Engineer: The target is a bacterial (R)-specific enoyl-CoA hydratase: MNAAFQPTDPSVDHVDQIAFEDLVIGQTAEIRHEVSEEGVRTFAHLTGDTNPIHLSEAYAANTRFGGRIAHGLYTASLISAVLGTKLPGPGAVYLSQTMKFRAPVRLGDVVVTQVEITALDPGRQRATFFCTCSVGDKVVLDGEAQVMVPSRSEIEAELA

The starting design is a 92-residue minibinder: SDADQEAFQLFYRILQRMDDDPELRHKMILGMRKRRKALEAGDDELAAEIARKMRELVEKVKGSDDRESLRKALEYVLAEDDRRAAALRAAR

Folding the sequences together gives this model.
Amino acid sequence: MNAAFQPTDPSVDHVDQIAFEDLVIGQTAEIRHEVSEEGVRTFAHLTGDTNPIHLSEAYAANTRFGGRIAHGLYTASLISAVLGTKLPGPGAVYLSQTMKFRAPVRLGDVVVTQVEITALDPGRQRATFFCTCSVGDKVVLDGEAQVMVPSRSEIEAELA
Amino acid sequence: SDADQEAFQLFYRILQRMDDDPELRHKMILGMRKRRKALEAGDDELAAEIARKMRELVEKVKGSDDRESLRKALEYVLAEDDRRAAALRAAR
């Protein structure tokens, strides 16, 4: 599903960018996201991953999961949302992601996705993040991301 | 700082040793998050209680031929969190 952006919305036109120099080891950000049937269906059709374990309750009921589950990569994509909109936010370049799927995520679950800065490399302008997705008090996915973050001078040069 | 980065990286190395026990790994992650919040709130008694529980979790790690190394790593991480929290409170 592709929601049309309004031509002008001043709140989305003004983008505050976090510079590499402003990052701090241990800094965190998170989002909450409810997994909806529409969201899973949209993800399946967008990506082509139409495995019936995600789409058919009748099929999924006969599996070891006993019901439909969200795609692992649907859940993982929420990490991109935190990195791209919150920390480091706009301007950052997502370089790599490792991940392990610890438990299934079901339709109706509320997923809390947190990223935490664990390393900063000024020579390469890279930040390393420990990433988790949780449902309630259970971590369902975790991994590590590397992101390139522009310097303050680079951000200022772009705005000039 | 280098010390902060070392402590955070070391904690995630401890978590790697819990990869085959999701319940243990999960408790460790939540424990550290709760402890950091307790330290931020100045609740040193709660922070100490959580540290005791986290030490117990290290004792449950399977394949324990490097358990003493895990104990030392956890103590370093906990001490660095304490130093960071104390420094932040002193700066206020």

How does it sit?

Analyst: Every structure and binding effect here comes from prediction, not laboratory measurement. Two binder helices lie across the target's strands and adjoining loops. On helix 1, Q5 and F8 cover the area around target I25 and T118, while Y12 meets target F130. On helix 2, I29 rests against target F130 and V139, and R36 pairs with target E116. Each variant is compared with the template, the best design so far.

Engineer: Binder R33, on helix 2, hydrogen-bonds to target Q114 and T132. Does R33Q improve or worsen predicted binding?

Analyst: It worsens it. The variant has no reliable placement, but glutamine may be too short to hold those bonds in this template.

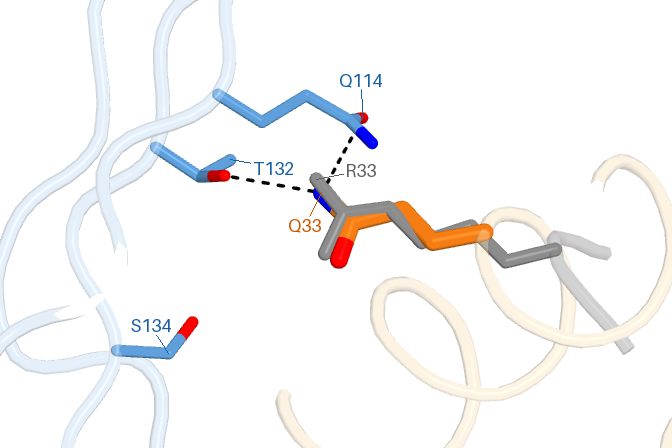
R33Q, with the old side chain gray, the new one orange, and target Q114, T132 and S134 blue. Only one of the repeated predictions is pictured each time, with dashes for its possible hydrogen bonds; the text goes by what most predictions agree on, which may be fewer bonds.

Engineer: On helix 1, Q5 touches target I25 and A119 and bonds to the L120 backbone, while Q9 bonds to target T118. Do Q5M and Q9R together compromise predicted binding?

Analyst: Yes, severely, and the pose becomes uncertain. Lost hydrogen bonds could be responsible, though neither substitution can be blamed individually.

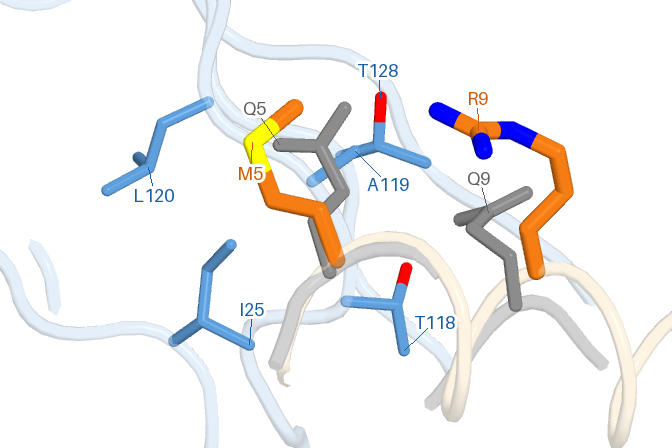
Q5M and Q9R with target I25, T118, A119, L120 and T128.

Engineer: H26, on helix 2, touches target D137 and K138 and bonds to the D137 and V139 backbones. True or false: H26N, combined with Q5H, would cost some predicted binding.

Analyst: True, binding is expected to fall. No dependable pose emerges. Both old residues bond to target backbone, so either replacement might spoil that geometry.

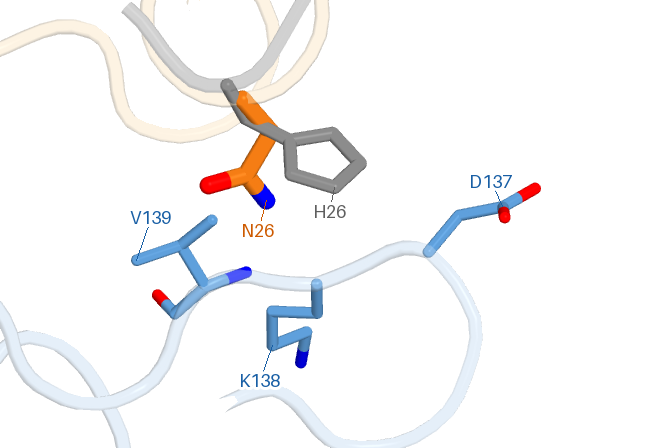
H26N with target D137, K138 and V139.

Engineer: M32, on helix 2, has no consistent target contact. How does M32K look?

Analyst: Poor; predicted binding deteriorates sharply. Without a trustworthy pose, contacts cannot explain why. The starting design remains the template.

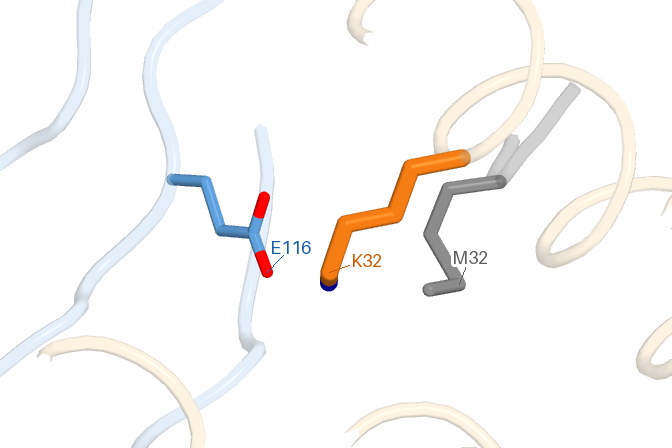
M32K with target E116.

Engineer: S69, on helix 4, also lacks a stable target contact. Can you tell me whether S69K helps or hurts?

Analyst: It improves predicted binding and joins the template. K69 has no lasting target contact either, so the effect is presumably indirect. Binder Y12 now touches target E116, R13 pairs with target E144, and Q16 makes a backbone hydrogen bond with target R102. Binder D4 and L15 lose their contacts with target I25 and F130.

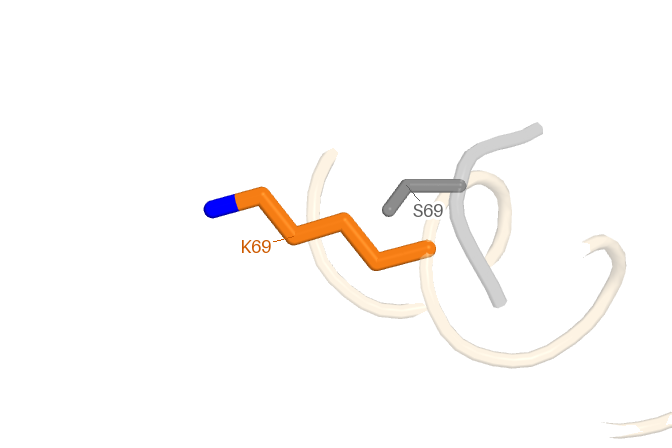
S69K, with the old binder laid onto the new pose and no target residue close enough to draw.

Engineer: M32 still has no regular target partner. Does M32K compromise binding relative to this template?

Analyst: No, it's a large predicted improvement, and it is kept. K32 forms a salt bridge with target E116, while binder R36 shifts from E116 to the target's G26 backbone. Binder Q9 loses contact with target T118, and D19 with target K100. Lysine suits an acidic neighbor, but given its earlier result, it apparently needs the arrangement that comes with S69K.

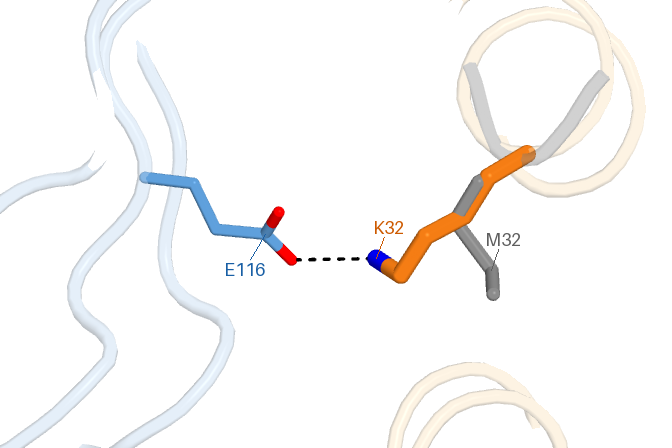
M32K with target E116.

Engineer: L30, on helix 2, lies against target D137, K138 and V139. True or false: L30I would cost some binding.

Analyst: False; predicted binding is retained. I30 keeps target D137 and V139, suggesting that a similarly sized hydrophobic side chain suffices. The template keeps leucine.

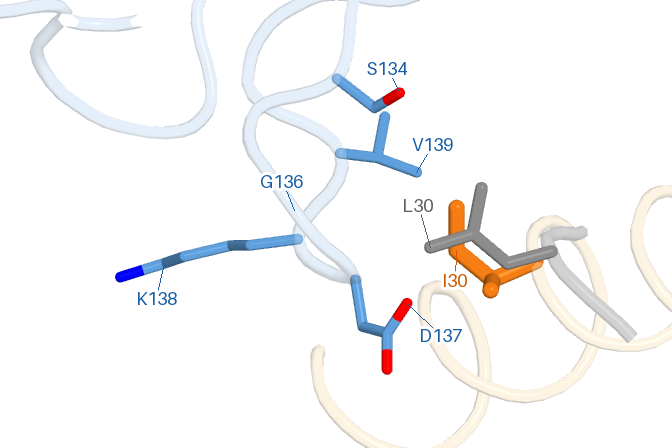
L30I with target S134, G136, D137, K138 and V139.

Engineer: R13, on helix 1, has that salt bridge to target E144. How does R13A look?

Analyst: Very poor; modelled binding drops steeply, with no convincing placement. Alanine cannot pair with glutamate, which probably contributes.

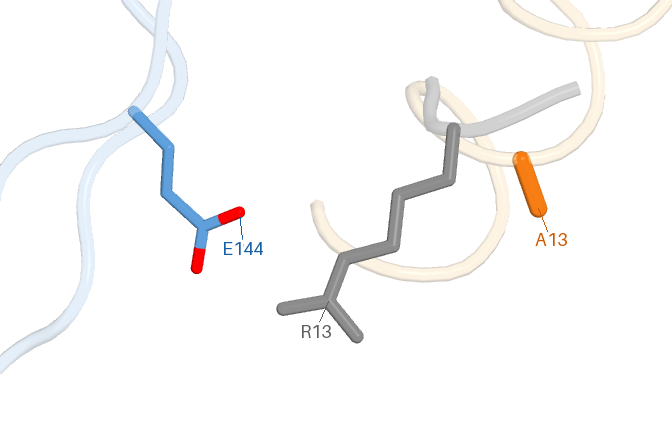
R13A laid onto the earlier design's pose, with target E144.

Engineer: Does R13K, at the same bridge, improve or worsen things?

Analyst: Neither; the prediction is neutral, and arginine stays. K13 preserves the bridge to target E144, suggesting that a long, positive side chain is what counts.

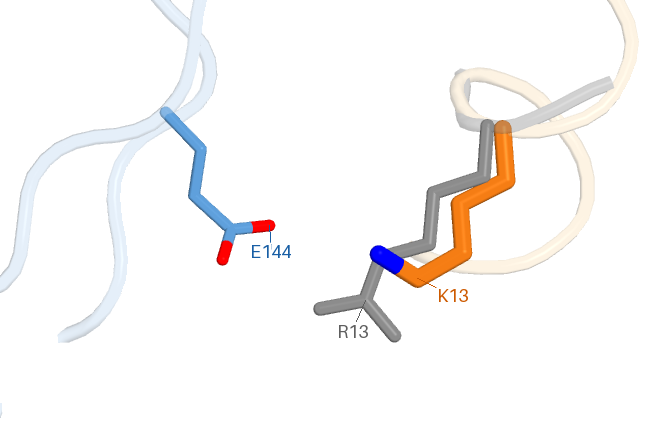
R13K with target E144.

Engineer: D81, on helix 4, sits near target E116, another negative charge. Does D81K compromise binding?

Analyst: Yes, the predicted loss is large. K81 finds no stable target partner, binder R36 loses its bond to target G26, and binder R84 leaves target V24. Aspartate may help position the binder's own positive side chains, outweighing any repulsion.

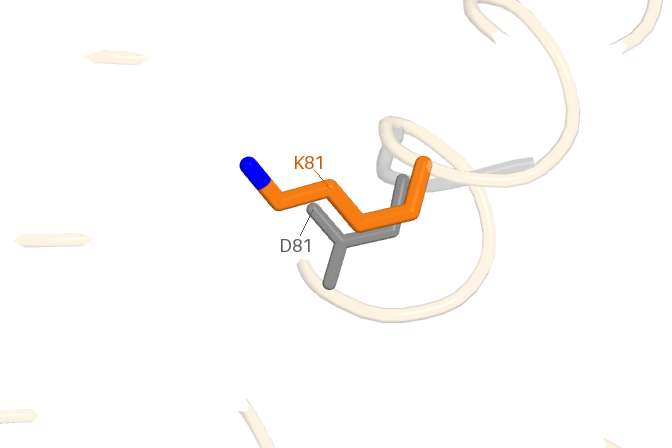
D81K, with the old binder laid onto the new pose and no target residue close enough to draw.

Engineer: E80, also on helix 4, grazes target I25 and G26. True or false: E80Q would weaken binding.

Analyst: False; computed binding holds level. Q80 hydrogen-bonds to the target's I25 backbone, perhaps merely replacing a bond to water. It isn't carried forward.

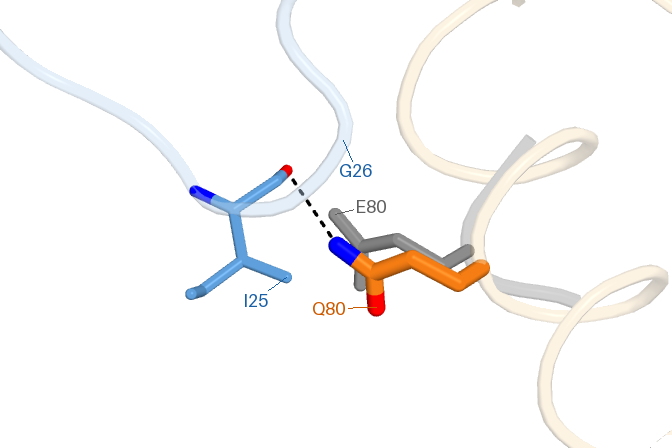
E80Q with target I25 and G26.

Engineer: Binder R33 now touches target Q114 and bonds to T132 and S134. How does R33L look?

Analyst: Poor; predicted binding declines. L33 still touches target Q114, but its side chain cannot hydrogen-bond, which likely explains the loss.

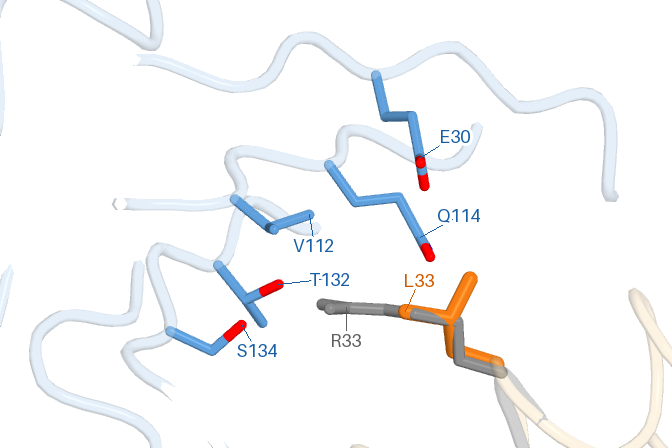
R33L with target E30, V112, Q114, T132 and S134.

Engineer: Starting from those same arginine contacts, does R33S improve or worsen binding?

Analyst: It greatly worsens predicted binding, leaving the pose unresolved. Serine is polar but probably too short to reach those partners.

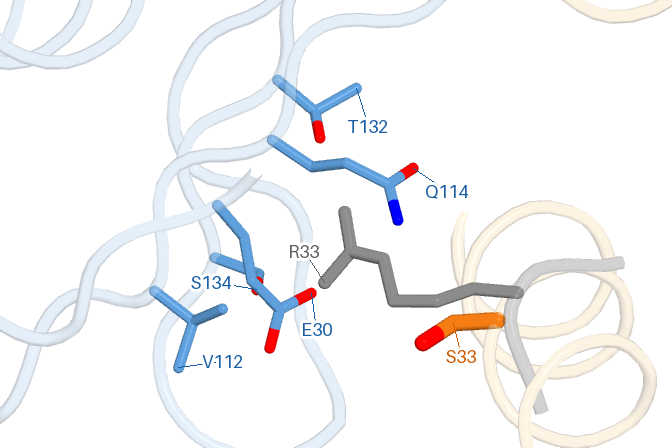
R33S laid onto the earlier design's pose, with target Q114, T132 and S134 among the residues drawn.

Engineer: Binder H26 now touches target K138 and V139 and bonds to the V139 backbone, and R33 is as before. Do H26D and R33Q together compromise binding?

Analyst: No, they're a predicted improvement, and both enter the template. D26 keeps histidine's contacts, Q33 hydrogen-bonds to target Q114 and T132, and binder L30 gains target S134. Aspartate may suit the positive target K138, while glutamine offers bonding that leucine lacks and more reach than serine. Still, R33Q alone hurts the starting design, and neither substitution is isolated here, so the credit belongs to the pair.

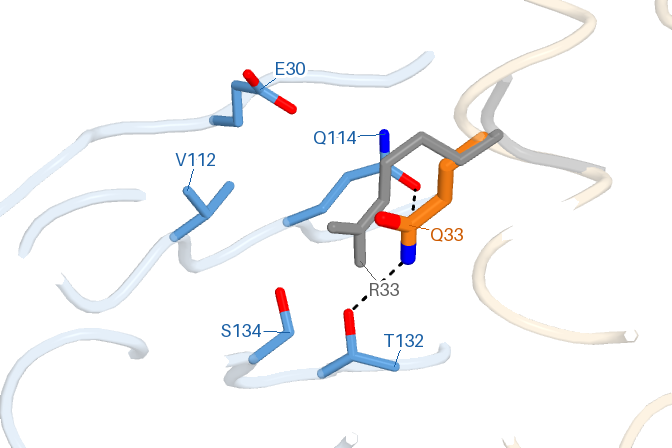
R33Q with target E30, V112, Q114, T132 and S134.

Engineer: Binder E80 still only brushes target I25 and G26. True or false: E80D would cost some binding.

Analyst: False; expected binding is about the same. D80 skims the same residues, though binder D26 loses contact with target K138. Position 80 seems peripheral, and glutamate stays.

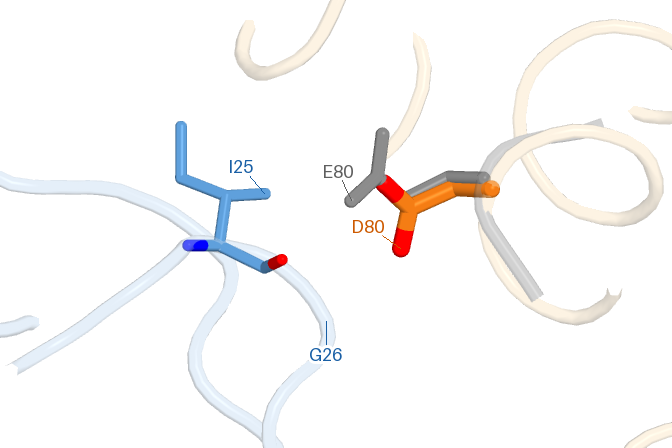
E80D with target I25 and G26.

Engineer: Q16, on helix 1, touches target F130, bonds to target D142 and has that backbone bond with target R102. How does Q16K look?

Analyst: Unremarkable, with predicted binding unchanged, so glutamine stays. K16 keeps the target F130 and R102 contacts but loses the D142 bond, which may be dispensable or offset by charge attraction.

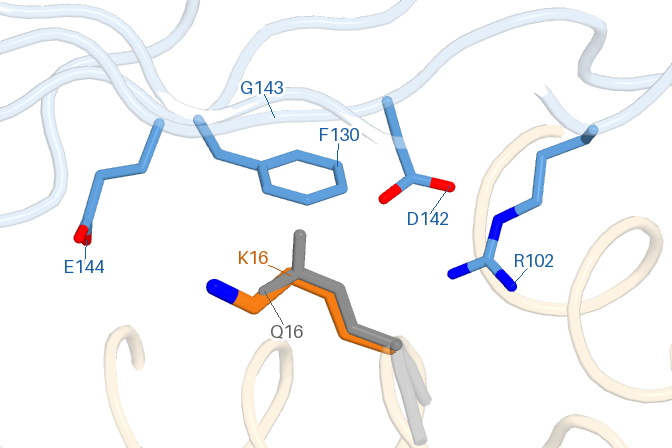
Q16K with target R102, F130, D142, G143 and E144.

Engineer: Which design ranks best overall?

Analyst: The one carrying H26D, M32K, R33Q and S69K, predicted to bind far better than the start: SDADQEAFQLFYRILQRMDDDPELRDKMILGKQKRRKALEAGDDELAAEIARKMRELVEKVKGSDDREKLRKALEYVLAEDDRRAAALRAAR

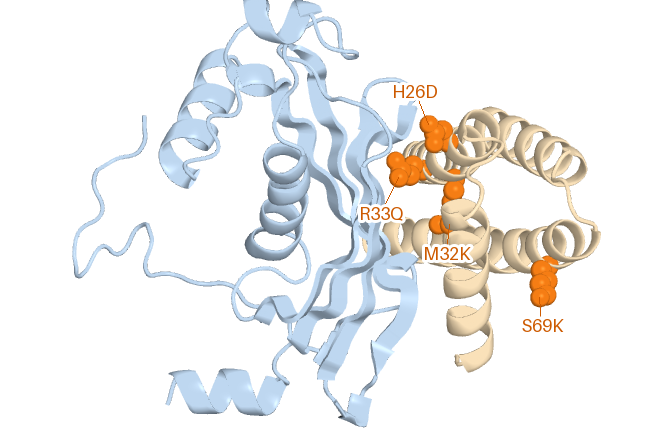
The final complex, with the target pale blue, the binder pale orange and side chains that differ from the start as orange spheres.

Engineer: What does this target want from a binder?

Analyst: The predictions favor a hydrophobic center with polar contacts around it. In the confidently modelled final interface, binder F8, Y12, I29 and L30 cover target I25, T118, F130 and V139. Of those, only position 30 is varied, and it accepts isoleucine.

Around that center, they favor Q5 and D26 bonding to target backbone, and a polar side chain with enough reach at 33, such as glutamine alongside D26. Lysine at 32 suits target E116, but helps only once K69 is present. Binder D19, K34 and K37 pair with target R102, D137 and E30, respectively. Position 13 favors arginine or lysine, although its bridge is not among the final contacts.

Positions 16 and 80 tolerate the polar alternatives tried. The predictions disfavor alanine at 13, leucine or serine at 33, both double substitutions involving Q5, and lysine at 81, even with an acidic target residue nearby.